The target is a DUF559 domain-containing protein from Devosia sp. Root635.

Target sequence: MRRQPTEAESKLWLLLRDRRFVNHKFRRQVPIGPYIADFACYASKLIVEADGSQHIESQRDIVRDAELARRGFRLLRLRNDHIFTRPDDILEAIWTALHTSETQ

Starting nanobody binder, numbered sequentially like the target: QVQLQESGGGLVAAGGSLRLSCAASGNTSGIYWMGWYRQAPGKERELVASITSSGSTYYADSVKGRFTISRDNAKNTVYLAMASLKPEDTAVYYCAAQKTRPLPPVDVYLLNGMYWGQGTQVTVSS

All structures and binding effects here are computed predictions, and none has been measured.

## Mutant 1: G113P

If we introduce G113P into the binder's CDR3, should we expect improvement? No, expect a decline. Glycine only grazes the target's A69, F73, R74 and E102, whereas proline rests against R74. Proline also restricts the backbone, which may cost more than that contact repays.

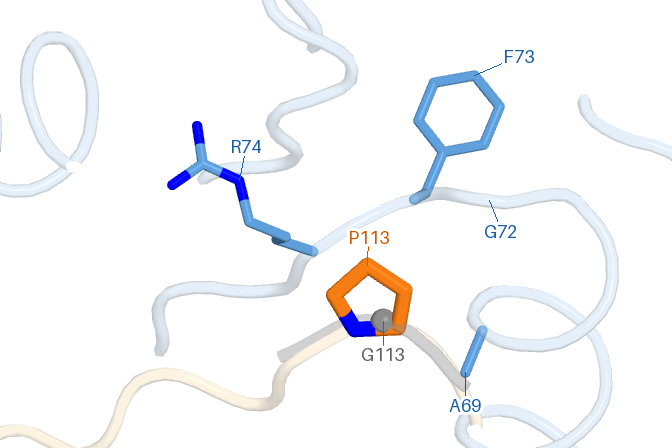
G113P beside the target's A69, G72, F73 and R74, with the old side chain gray, the new one orange and target residues blue. The close-ups each come from a single predicted structure, whose polar contacts are dashed; some don't hold up in repeat predictions, and the text doesn't count them.

## Mutant 2: L103P

Does L103P in CDR3 make a stronger binder, a weaker one, or no difference? A much weaker one is predicted. Leucine covers the target's hydrophobic L76 and A93, but the proline mutant has no reliable placement. Proline probably reaches this patch poorly and may distort the loop.

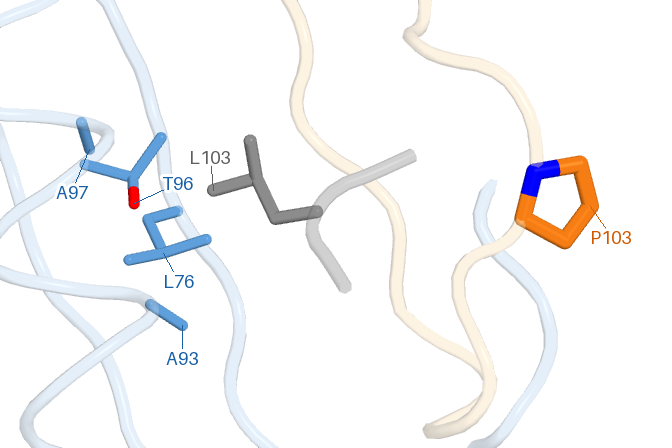
L103P, laid onto the earlier design's pose, with the target's L76, A93, T96 and A97.

## Mutant 3: R101Y and D107E

Is binding preserved with R101Y and D107E in CDR3? Yes, predicted binding is essentially preserved. Tyrosine gives up arginine's packing against the target's T100. Aspartate only brushes the target's H82, while the longer glutamate forms a salt bridge with its R79. Gain and loss may cancel, and neither edit is kept.

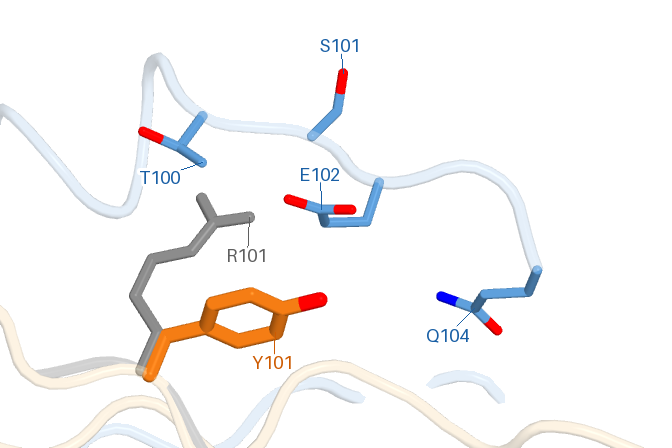
R101Y with the target's T100, S101, E102 and Q104.

## Mutant 4: Y58R and G113K

Do Y58R in CDR2 and G113K in CDR3 damage binding? They do; modelled binding suffers. Arginine still lies against the target's V63, though it may suit that nonpolar neighbor less than tyrosine does. Lysine, like glycine, makes only glancing contacts, and brings positive charge near the target's R74. Either edit could be responsible.

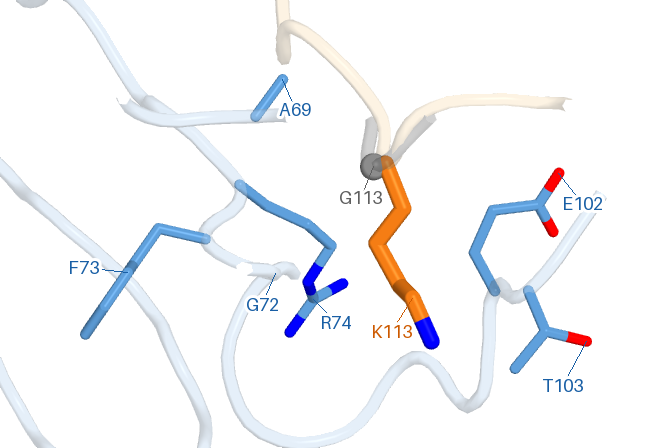
G113K with the target's A69, G72, F73, R74, E102 and T103.

## Mutant 5: S54H, Y58D and D107W

Should we expect improvement from S54H and Y58D in CDR2 with D107W in CDR3? No, expect a steep decline. In the parent sequence, S54 hydrogen-bonds to the target's E57, Y58 covers its V63, and D107 skims its H82. The mutant cannot be placed confidently. Charge beside V63 or added bulk could explain this, but the edits cannot be separated.

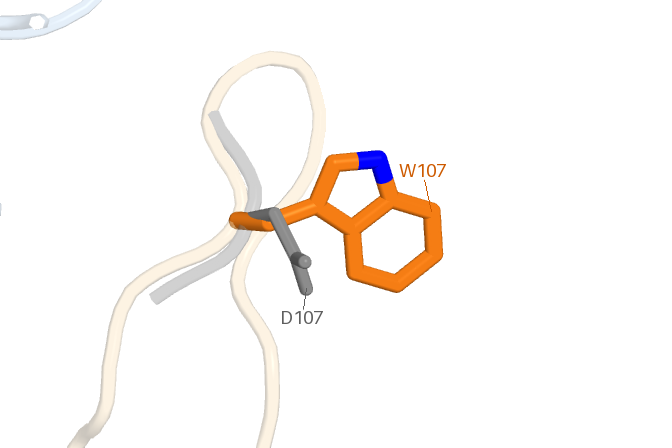
D107W, with no target residue close enough to draw.

## Mutant 6: S54A, S56D and T100V

Is the binder stronger, weaker or unchanged with S54A and S56D in CDR2 plus T100V in CDR3? The prediction is no change. Alanine loses serine's hydrogen bond to the target's E57, and D56 puts negative charge near that same glutamate. Binder position 100 makes no lasting contact either way. The contacts leave this tolerance unexplained, and the parent sequence stays.

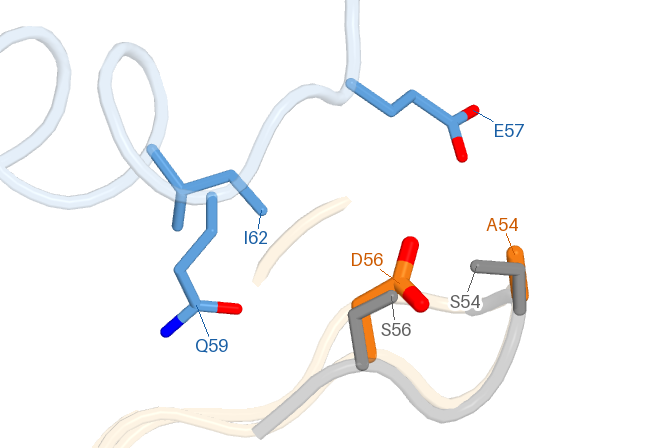
S56D and S54A with the target's E57, Q59 and I62.

## Mutant 7: W33I and M114T

Does binding hold up with W33I in CDR1 and M114T in CDR3? No, it is predicted to fall. Tryptophan sits on the target's A66, while isoleucine meets I62 instead. Methionine spans the target's A66, A69 and R70, but threonine keeps only A69. Both smaller side chains leave A66, suggesting that this helix needs covering.

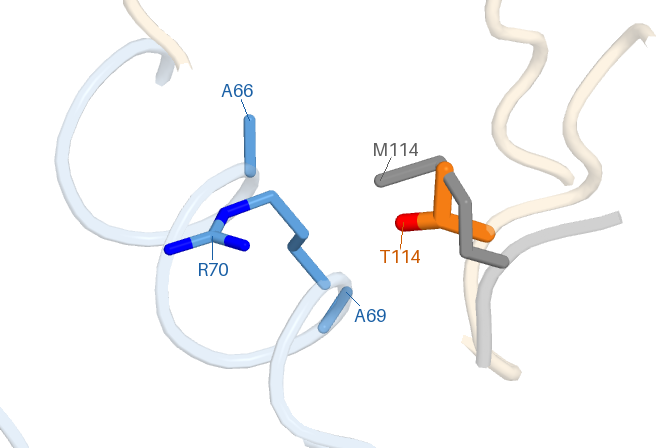
M114T with the target's A66, A69 and R70.

## Mutant 8: T100G

Does T100G in CDR3 harm binding? It does, in the prediction. Neither residue has a steady target contact, and the binder even gains contacts elsewhere, so these do not explain the decline. Glycine may make the loop too flexible.

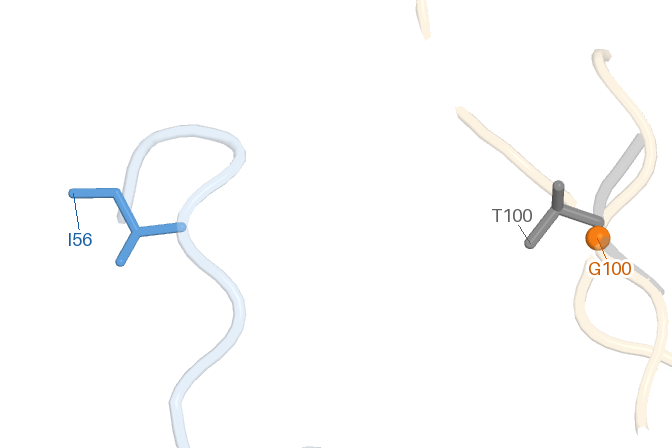
T100G with the target's I56.

## Mutant 9: L110Y

Would L110Y in CDR3 improve the binder? No, expect no meaningful change. Tyrosine keeps leucine's packing on the target's L76 and A97, and both packs against and hydrogen-bonds to its R74. The binder's Y109 also pairs backbones with the target's R77. Extra contacts bring no evident benefit here, so leucine stays.

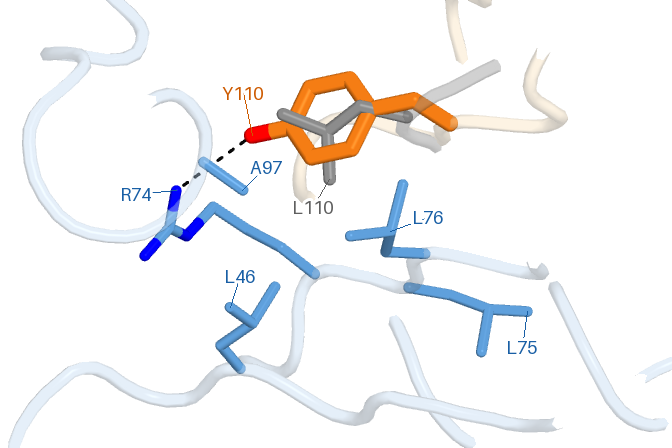
L110Y with the target's L46, R74, L75, L76 and A97.

## Mutant 10: S56T and G113T

Which outcome fits S56T in CDR2 with G113T in CDR3: stronger, weaker or unchanged? A stronger binder is predicted. T56 settles against the target's I62, which serine hardly reaches, and T113 replaces glycine's light touches with packing on the target's G72 and F73. Small, branched side chains plausibly fill both gaps. The pair shares the credit and joins the parent sequence.

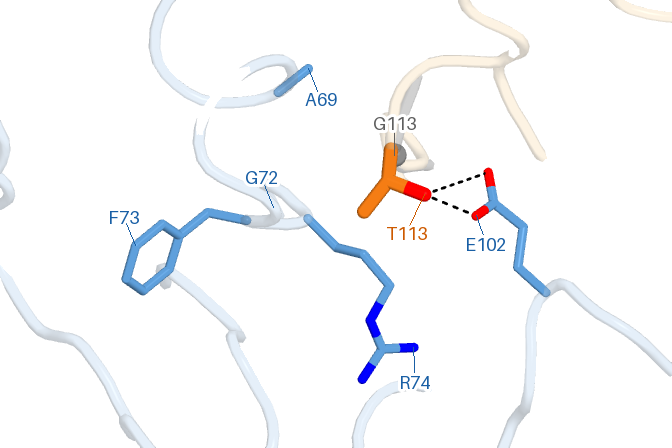
G113T with the target's A69, G72, F73, R74 and E102.

## Mutant 11: G30N, V106I and M114D

Is binding retained with G30N in CDR1 plus V106I and M114D in CDR3? No, predicted binding drops sharply. In the parent sequence, G30 has no steady contact, V106 meets the target's D89, and M114 covers its A66, A69 and R70. No dependable pose emerges for the mutant. A short, charged aspartate against those alanines is a likely culprit, though it is not isolated.

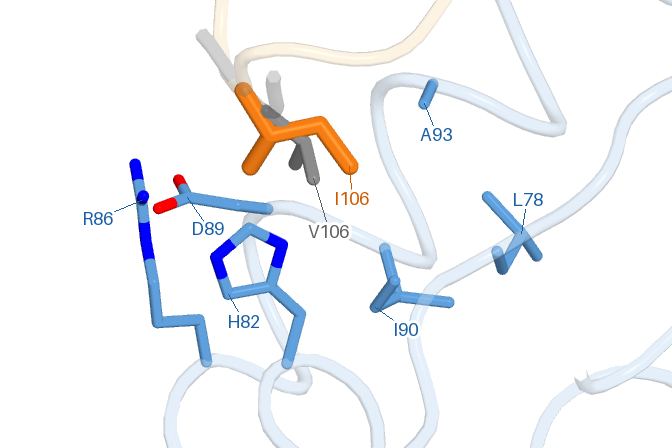
V106I with the target's L78, H82, R86, D89, I90 and A93.

## Mutant 12: V106F and M114T

Do V106F and M114T in CDR3 hurt binding? They do; modelled binding suffers badly. The edits enlarge the side chain beside the target's D89 and shorten the one across its A66, A69 and R70. The resulting pose is too uncertain to show which matters.

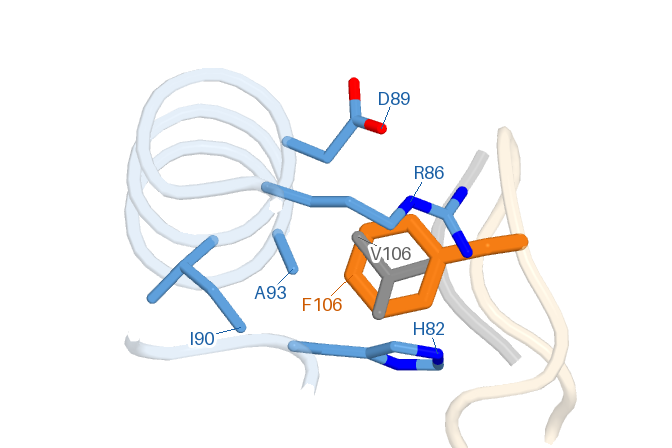
V106F with the target's H82, R86, D89, I90 and A93.

## Mutant 13: M114T

Should we expect improvement from M114T alone? No, expect a large decline. Threonine only skims the target's A66, A69 and R70, and the binder's Y32, L103 and T113 also lose packing. Methionine's long, nonpolar side chain appears to anchor the interface, and its loss could account for mutant 12.

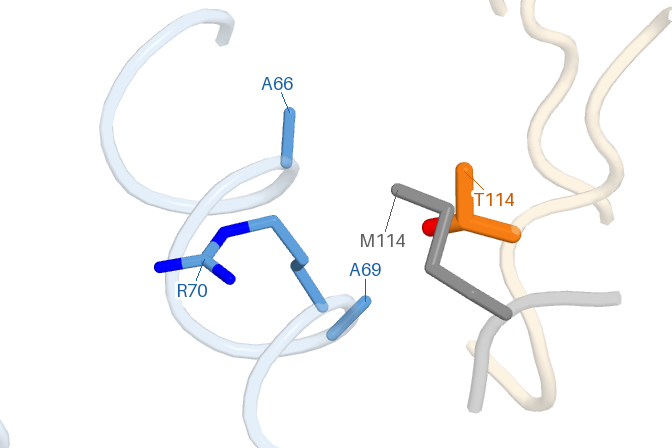
M114T with the target's A66, A69 and R70.

## Mutant 14: G30N, V106F and N112G

Do G30N in CDR1 plus V106F and N112G in CDR3 strengthen binding, weaken it or leave it alone? They are predicted to strengthen it. Where valine meets only the target's D89, phenylalanine spreads across H82, R86, D89, I90 and A93. Glycine gives up asparagine's packing on the target's E102, and N30 makes no steady contact. The broad ring may help, but no edit is isolated. All three enter the parent sequence.

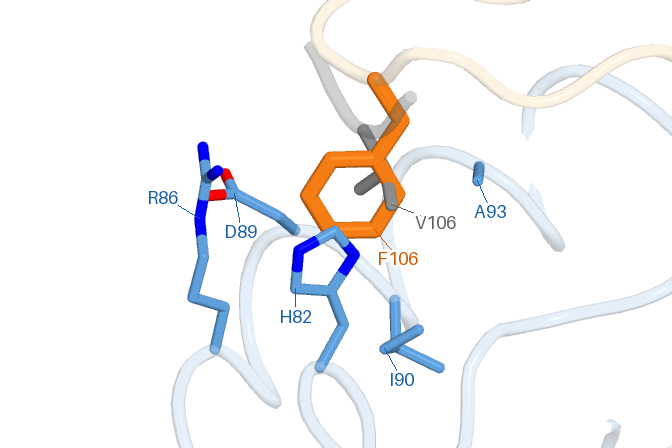
V106F with the target's H82, R86, D89, I90 and A93.

## Mutant 15: Y32K and G112N

Is binding preserved with Y32K in CDR1 and G112N in CDR3? No, it is greatly reduced in the prediction. Tyrosine packs against and hydrogen-bonds to the target's E57, whereas lysine makes no stable contact despite its complementary charge. The restored asparagine only grazes the target, and the binder's M114 loses the target's R70. Either edit may contribute.

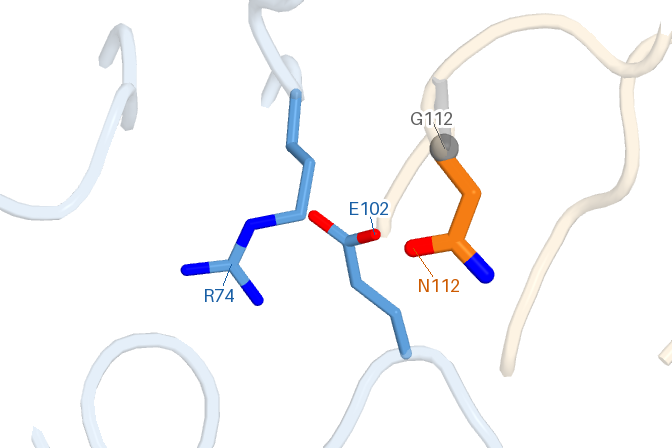
G112N with the target's R74 and E102.

## Mutant 16: F106W, L110Q and L111M

Do F106W, L110Q and L111M in CDR3 impair binding? They don't; predicted binding is stable. Tryptophan loses phenylalanine's contacts. Glutamine trades packing on the target's L76, A97 and T100 for hydrogen bonds to its R74 and E102. Methionine keeps leucine's packing and backbone hydrogen bond with the target's L75. The polar gains may offset the losses, and none of these edits is kept.

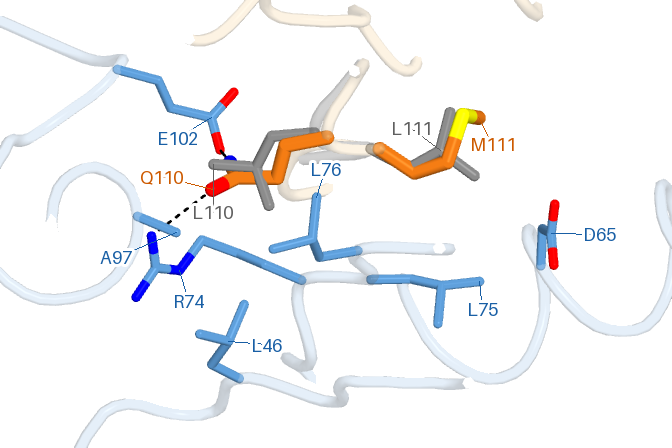
L110Q and L111M with the target's L46, D65, R74, L75, L76, A97 and E102.

## Mutant 17: T100L

If we introduce T100L into CDR3, should the binder improve? Yes, improvement is expected. Neither residue contacts the target steadily. The binder's Q98 regains packing on the target's A69, but its R101, P105 and F106 lose some, so contacts offer no clear explanation. Leucine may support the loop's shape, and it joins the parent sequence.

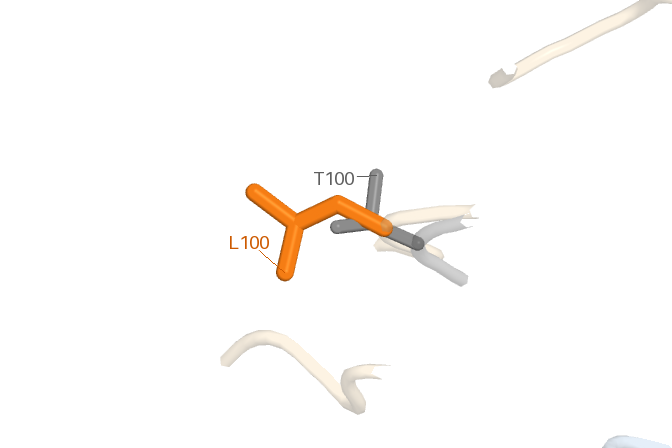
T100L, with no target residue close enough to draw.

## Mutant 18: L103V, F106H and V108L

Is the binder stronger, weaker or unchanged with L103V, F106H and V108L in CDR3? A weaker binder is predicted. V103 packs on the target's A93 and T96, which leucine by now only brushes. However, the more polar histidine loses phenylalanine's hold on the target's H82, R86 and D89, and L108 keeps the target's L78 but loses L76. The losses plausibly outweigh the gain.

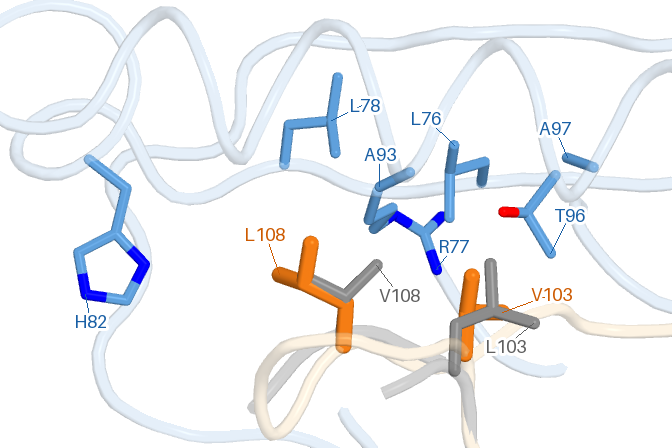
V108L and L103V with the target's L76, R77, L78, H82, A93, T96 and A97.

## What the target wants

The best design is mutant 17, carrying G30N, S56T, T100L, V106F, N112G and G113T. It has a confidently modelled interface and is predicted to bind far better than the start.

Final sequence: QVQLQESGGGLVAAGGSLRLSCAASGNTSNIYWMGWYRQAPGKERELVASITSSGTTYYADSVKGRFTISRDNAKNTVYLAMASLKPEDTAVYYCAAQKLRPLPPFDVYLLGTMYWGQGTQVTVSS

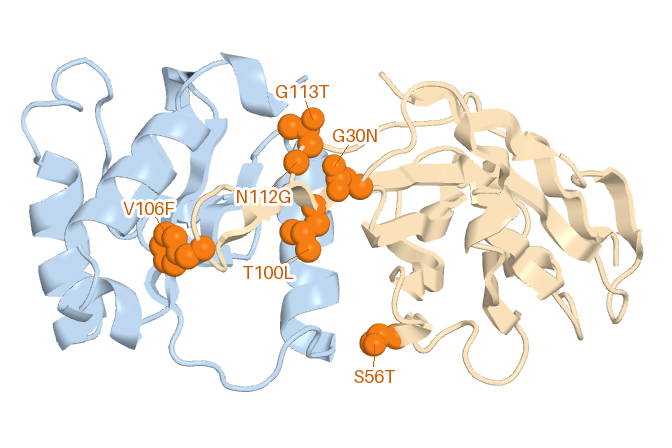
The final complex, with the target pale blue, the binder pale orange and side chains that differ from the start as orange spheres.

The predictions favor broad, nonpolar cover for the target's helix around A66, A69 and R70. The binder's M114 has the clearest support, with W33, Y37 and W116 alongside. Nearby, the target's E57 takes hydrogen bonds from the binder's uncharged Y32, T52, S54 and T56, while its V63 is covered by the binder's aromatic Y58.

Along the target's L75 to L78 strand, the predictions favor keeping the binder's V108 packing and the backbone pairing at 111, where leucine or methionine fits. Binder position 110 tolerates polar alternatives. Phenylalanine at 106, against the target's H82, R86 and D89, and small residues at 112 and 113 (glycine and threonine) belong to improved combinations. Leucine at binder position 100 helps without steady contact.

In the binder, the predictions argue against shortening M114, against proline at 103 or 113, and against glycine at 100. New charges at 32, 58, 113 or 114 also accompany declines, though only alongside other edits.